The binder covers a patch of cytochrome c4, a bacterial electron carrier, made of two short helical stretches and nearby loops, where exposed nonpolar side chains lie among polar and acidic ones.

Target sequence: MADTAASSPTPNPIPASGSQCLSCHGEDGRPALADVPIIAGQQPIYLANALRHYKNGQRTGGQALVMQEMVKDLTDKDIEELAKWFGEQK

Starting binder, an 85-residue minibinder: NPAIRDRENFREAMILVRLARHAARESRISVRVFRVILREALRIIKKLSKKNKRRIKRELRKIEPRVSKKYRRAFLRFMRRVLRQ

The two are predicted to dock like this:
């Protein structure tokens, strides 16, 4: 693969605040583990609201508490950026 | 129905066990998050029937040798608690 004519900008990487999300949700929001939901391509407003509900403790149960711990330190700006980023994945 | 509840608890516990297995291999999440996964799994495991506790213990023993160094202390502490159930 030596046909690149010019350098390109860095690909659109996940915001740094979301790097841990990829461990469970996959590098593109499409996890290998069937128990973890696919979040690639979902509407950003849905994703942002889901993240807020986890962060604010509005969902209960073991899986919800894991997600709450993952997202508890995200700012509102982080949530919006991550929701947009995941929503743009194919 | 107690039998239905036990089956549902087993399903939930197995989801958390599979998540722990996945996380233990990756090394990308914090130990703090890993501990939350284990804590919630233990909470459910305590409610299981003896039969389903044995099934979960068998699955967890398969995970133990694959746990990376980052998570090993947390996992071994969790296992000691599980084995007392």
């Amino acid at each position: 693969m030596a046909d690149t004519a010019a350098s390109s900008p860095t690909p659109n990487p996940i915001p740094a605040s979301g790097s841990q999300c990829l461990s469970c949700h996959g590098e593109d929001g499409r996890p290998a583990l069937a128990d973890v939901p696919i979040i690639a391509g979902q509407q950003p407003i849905y994703l942002a609201n889901a993240l807020r509900h986890y962060k604010n403790g509005q969902r209960t149960g073991g899986q919800a508490l894991v997600m709450q711990e993952m997202v508890k330190d995200l700012t509102d700006k982080d949530i919006e950026e991550l929701a947009k980023w995941f929503g743009e994945q194919k | 129905n107690p039998a239905i509840r036990d089956r549902e608890n087993f399903r939930e516990a197995m989801i958390l066990v599979r998540l722990a297995r996945h996380a233990a291999r990756e090394s990308r999440i914090s130990v703090r998050v890993f501990r939350v996964i284990l804590r919630e799994a233990l909470r459910i495991i305590k409610k299981l029937s003896k039969k389903n506790k044995r099934r979960i213990k068998r699955e967890l023993r398969k995970i133990e040798p694959r746990v990376s160094k980052k998570y090993r202390r947390a996992f071994l502490r969790f296992m000691r608690r599980v084995l007392r159930q």

The binder's helix 1 lies along target S23, C24, L33, D35, G62 and Q63. The following loop reaches target Q20, S23 and E27, and helix 2 covers the target helix from G62 to M70 and reaches D73. All structures and outcomes here are computed, not measured. Mutations always refer to the binder, and each design is compared with the parent, the best one so far.

As long as I15V is the only mutation, the binder is predicted to track the parent closely. On helix 1, valine rests against target D35 and Q63 just as isoleucine does, so the extra carbon appears dispensable. The parent stays.

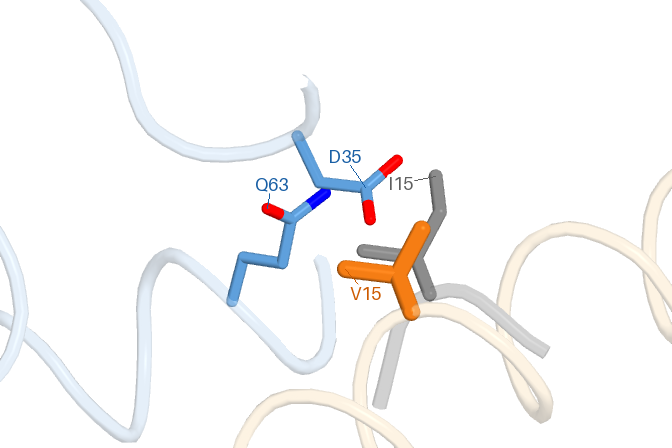
I15V beside target D35 and Q63, with the old side chain gray, the new one orange and target residues blue. Only one of the repeated predictions is pictured each time, with dashes for its possible hydrogen bonds; the description keeps to bonds found in a majority of the models.

The E12K, H22L, R43Q variant is a drop, predicted to bind worse. On helix 1, E12 only grazes target G62, while H22 hydrogen-bonds to the backbone of target S23 and leans on L33. R43, on helix 2, has no lasting contact. Leucine cannot make that hydrogen bond, but the variant has no reliable pose, and the three effects cannot be separated.

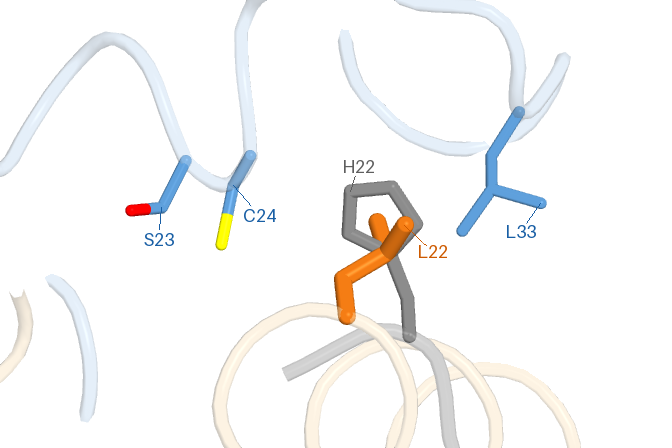
H22L with target S23, C24 and L33.

I'd call I15S, H22Y, I37W a heavy loser for predicted binding. Serine removes most of the side chain facing target D35 and Q63. Tyrosine adds bulk by target S23 and L33, as does tryptophan where I37, on helix 2, meets target V66. A gap or crowding could be responsible, but no dependable pose emerges to tell which. I discard it.

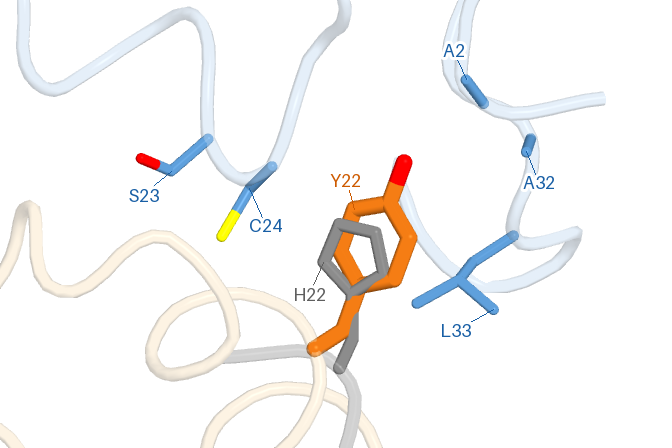
H22Y with target S23, C24 and L33.

The S30P mutant should bind more avidly than the parent, by prediction. In the loop, a backbone hydrogen bond to target Q20 gives way to proline lying against that residue, and binder V36 gains contact with target L65. Proline restricts the backbone, so it may steady the entry into helix 2. This becomes the parent.

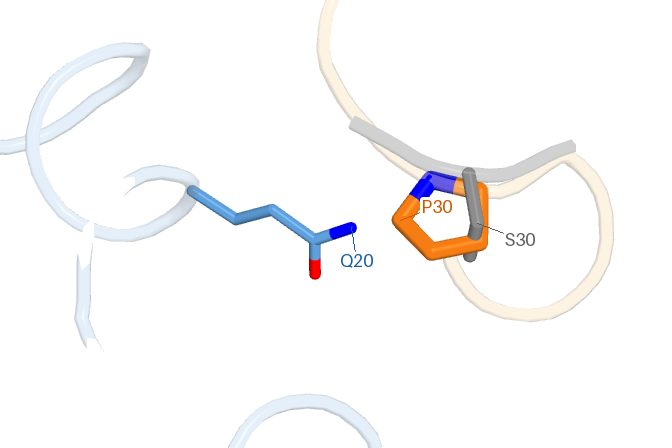
S30P with target Q20.

The binder is changed by L16S, E26W and V36H. What follows for predicted binding is severe impairment. L16 on helix 1 and E26 in the loop touch the target only lightly, whereas V36 on helix 2 sits against target L65, V66 and E69. A larger, polar histidine plausibly suits that mostly nonpolar spot poorly, though the pose is too uncertain to single it out. None is kept.

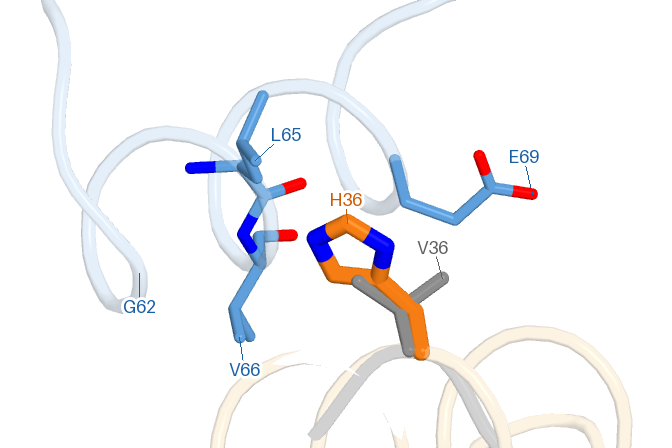
V36H laid onto the parent's pose, with target G62, L65, V66 and E69.

If I had to sum up the prediction for L16F, E26D, I45V in a word, it'd be better. Where leucine only brushes the target, phenylalanine settles against G62 and Q63; glycine's lack of a side chain may leave room for a flat ring. The shorter D26 turns a faint contact with target S23 into a close one with a hydrogen bond. Position 45, on helix 2, has no regular contact either way. The credit cannot be divided, and all three carry forward.

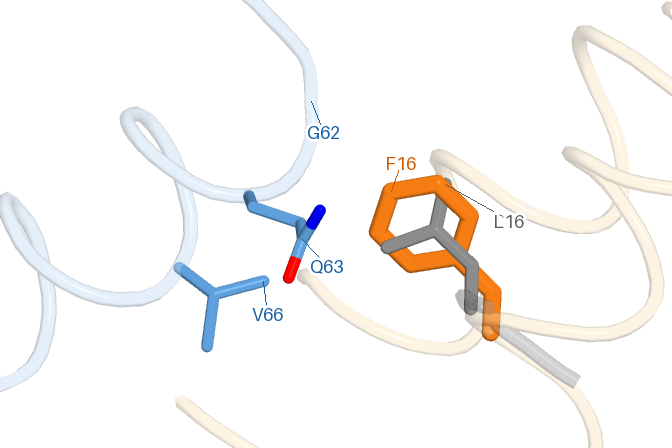
L16F with target G62, Q63 and V66.

With I15V included on this new background, the binder is expected to keep pace with the parent. Valine again preserves the contacts with target D35 and Q63, suggesting that either branched side chain serves. The parent keeps isoleucine.

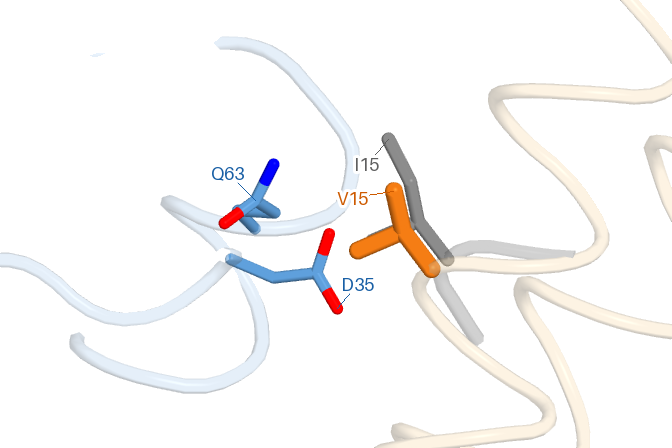
I15V with target D35 and Q63.

The R28Y, I29N, I37L variant is one to drop, with far worse predicted binding. In the loop, tyrosine cannot reproduce R28's salt bridge to target E27, and asparagine puts a polar amide where I29 meets target M70. Leucine reshapes the side chain facing target V66. No trustworthy pose results, so these remain possible causes only.

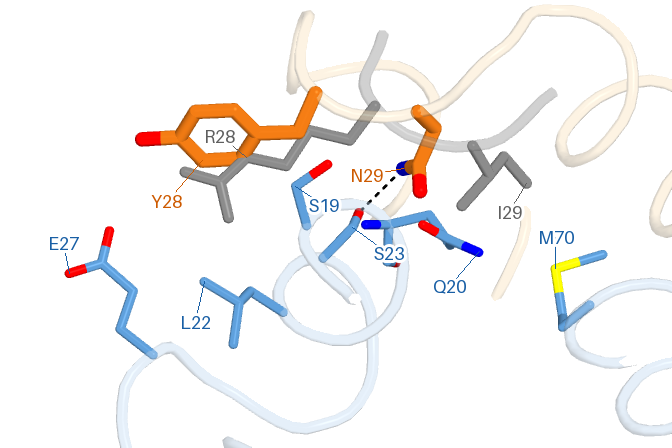
R28Y and I29N with target Q20, S23, E27 and M70.

I'd call I15V, A23N, I29L a winner for predicted binding. On helix 1, N23 hydrogen-bonds to target S23, where alanine has no stable contact. L29 keeps target M70 and also reaches S23, while V15 holds the same partners as before. Binder F16 shifts from target G62 toward V66, binder L19 gains target Q63, and binder R28 and E40 lose their close contacts with target S23 and G62, respectively. Since I15V alone is neutral, the other two are likelier contributors. All three enter the parent.

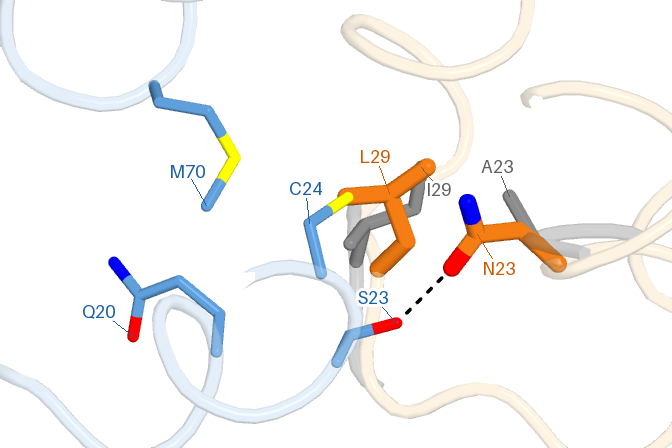
I29L and A23N with target Q20, S23, C24 and M70.

The F16K mutant is expected to bind less avidly than the parent. Lysine finds a hydrogen bond to the target G62 backbone but gives up the ring's contacts with Q63 and V66. Binder V15 also loses target Q63, and binder N23 loses its hydrogen bond. I infer that nonpolar coverage is worth more here than the new polar link. F16 stays.

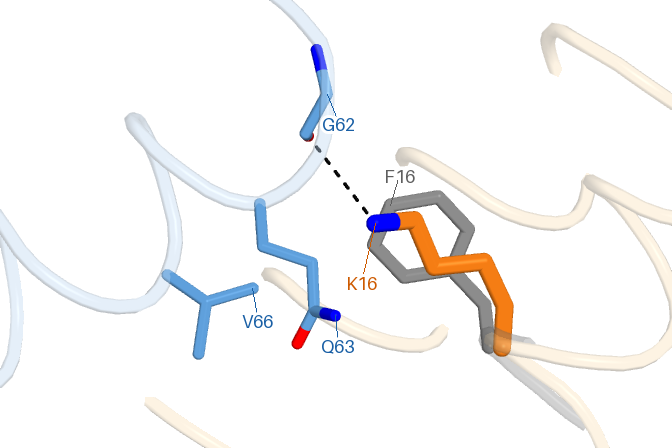
F16K with target G62, Q63 and V66.

The binder is changed by R18K, and the predicted result is no net effect on binding. Lysine retains this helix 1 position's salt bridge to target D35, so either positive side chain seems adequate. Binder N23's hydrogen bond to target S23 disappears without evident cost. The parent is unchanged.

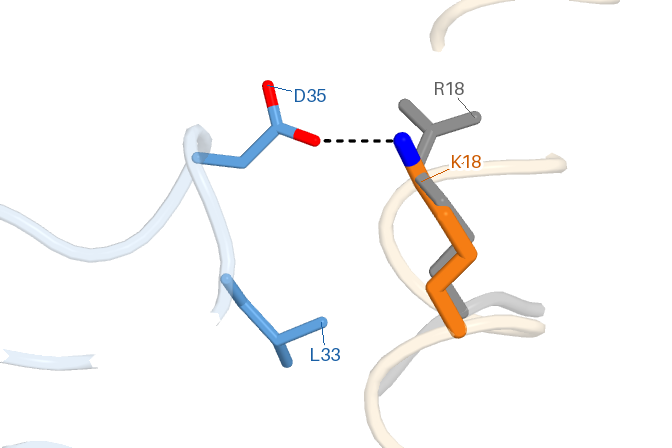
R18K with target L33 and D35.

My one-word summary of the prediction for H22L is neutral. Leucine gives up the hydrogen bond to the target S23 backbone but still lies against L33. Binder F16, R18 and R28 gain contacts with target G62, L33 and S23, respectively, perhaps compensating, while binder R32 leaves target K72. This hints that the earlier loss with E12K, H22L, R43Q involves the other mutations, although the background differs. Histidine stays.

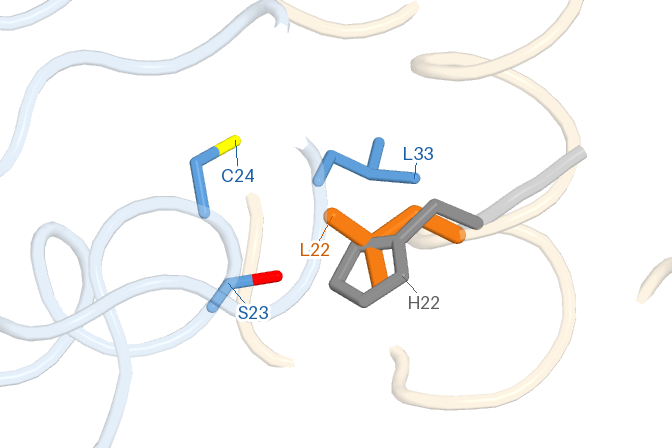
H22L with target S23, C24 and L33.

As long as N23G is included, the binder is predicted to underperform the parent. Glycine loses the hydrogen bond and only skims target S23. Binder F16 and E40 regain target G62, but F16 loses target V66 and binder L19 loses target Q63. Glycine may also loosen helix 1, so the hydrogen bond need not be the whole explanation. I keep N23.

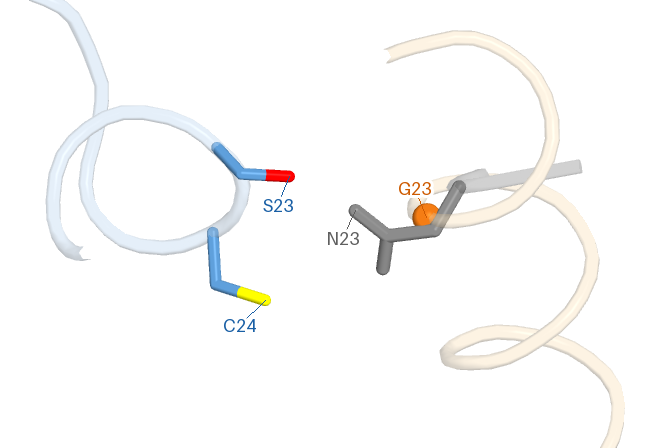
N23G with target S23 and C24.

The L19Q, H22M, N23S variant is a drop, modelled to bind far worse. All three sit on helix 1. Q19 hydrogen-bonds to target Q63 in place of leucine's nonpolar contact. M22 keeps target L33 but loses the backbone hydrogen bond, and the binder's new serine hardly reaches target S23 and C24. Since leucine is tolerated at 22, I suspect positions 19 and 23 more, without being able to separate them.

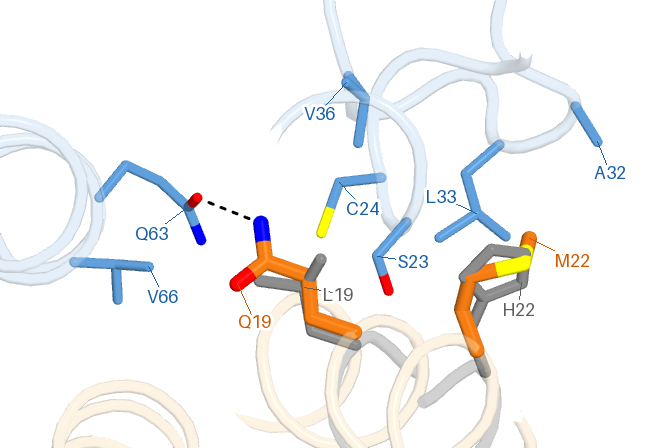
L19Q and H22M with target S23, C24, L33 and Q63.

I'd call N23Y a loser by a wide margin for predicted binding. Tyrosine presses against target S23 and C24 in place of asparagine's hydrogen bond. Binder H22 loses its bond to the target S23 backbone, and binder F16 loses target V66. The ring may be bulky enough to displace helix 1, which would explain why added contact does not help. The parent stands.

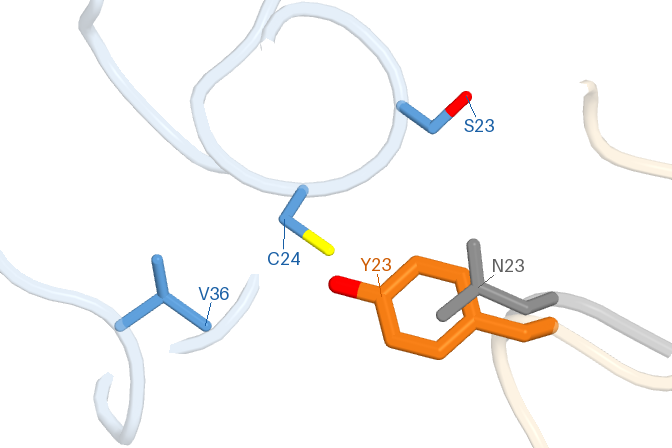
N23Y with target S23, C24 and V36.

The L29I mutant is predicted to bind more avidly than the parent. The restored isoleucine keeps target M70 and lets go of S23. Next door, binder R28 gains contact with target Q20 and a backbone hydrogen bond to S23, and binder F16 regains target G62. Binder L19 and P30 lose their close contacts with target Q63 and Q20, and binder N23 loses its hydrogen bond. Isoleucine's branching near the backbone may shape the loop more favorably. This is the new parent, and it points to A23N as the likely source of the earlier shared gain.

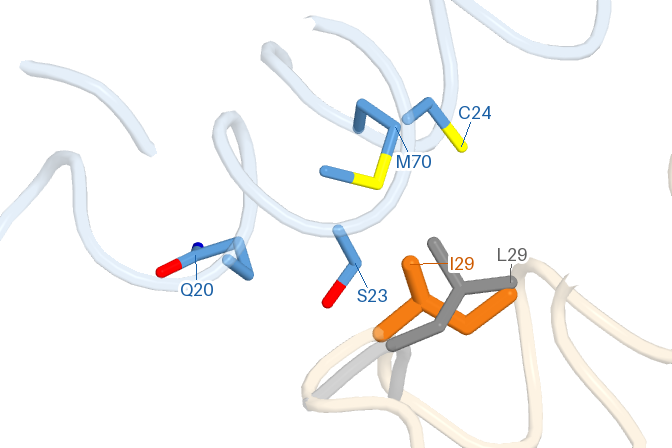
L29I with target Q20, S23, C24 and M70.

The binder is changed by R28S. What follows in the prediction is impaired binding. Serine still touches target Q20, but the salt bridge to E27 and the backbone hydrogen bond to S23 are gone, and binder E40 loses target G62. Binder N23 and S27 form hydrogen bonds to target S23, apparently too little to replace a long, positive side chain. R28 stays.

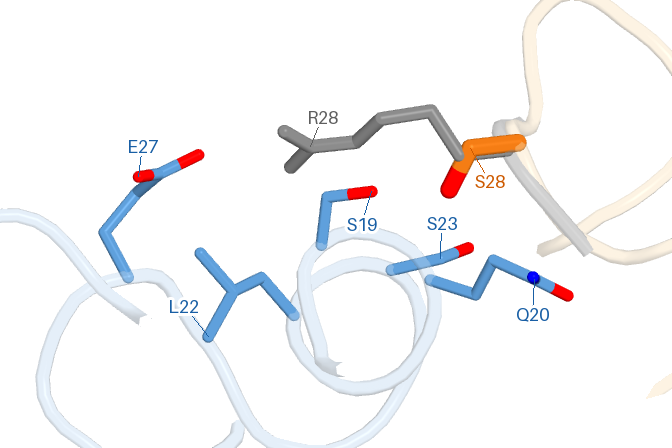
R28S with target Q20, S23 and E27.

Summed up briefly, the prediction for F16Y, L19E, R32Y is far worse. Y16 adds a hydroxyl to the ring lying on target G62 and Q63. E19 brings a charge where leucine lightly touches target L33 and V36. On helix 2, Y32 removes the positive charge behind the salt bridges to target E69 and D73, though also a possible repulsion from K72. With no credible pose, I cannot apportion the loss. The parent stays.

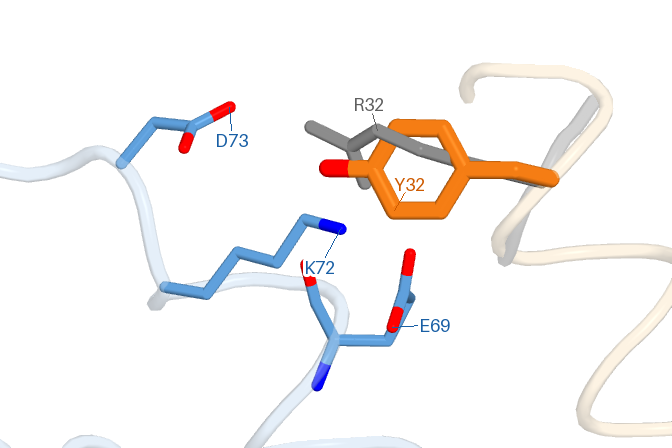
R32Y laid onto the parent's pose, with target E69, K72 and D73.

The best design overall is the one produced by L29I. It differs from the start by I15V, L16F, A23N, E26D, S30P and I45V, and is predicted to bind far better, with a confidently modelled interface.

Final sequence: NPAIRDRENFREAMVFVRLARHNARDSRIPVRVFRVILREALRIVKKLSKKNKRRIKRELRKIEPRVSKKYRRAFLRFMRRVLRQ

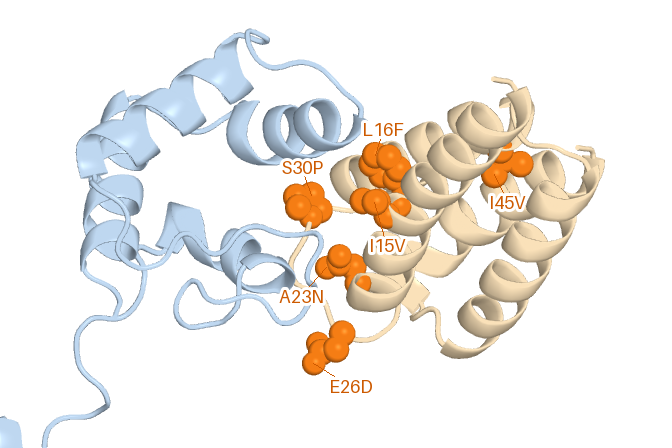
The final complex, with the target pale blue, the binder pale orange and side chains that differ from the start as orange spheres.

For this target, the predictions favor a nonpolar center with charged partners around it. Binder F16 covers target G62 and Q63, with valine or isoleucine at 15 beside it. Isoleucine at 29 meets target M70, and binder V33, V36 and I37 cover target L65, V66, E69 and M70, although those three are never varied alone. Around them, the favored design has arginine or lysine at binder 18 for target D35, arginine at 28 for E27, and arginine at 32 for E69 and D73, the last also untested alone.

The predictions also favor proline at binder 30, histidine or leucine at 22 against target L33, and asparagine at 23, whose benefit the final contacts do not explain. They argue against lysine at 16, glycine or tyrosine at 23, serine at 28 and, more tentatively, polar replacements at 19, 29 and 36. A new hydrogen bond is a poor guide by itself, since several designs gain one and are still predicted to bind worse.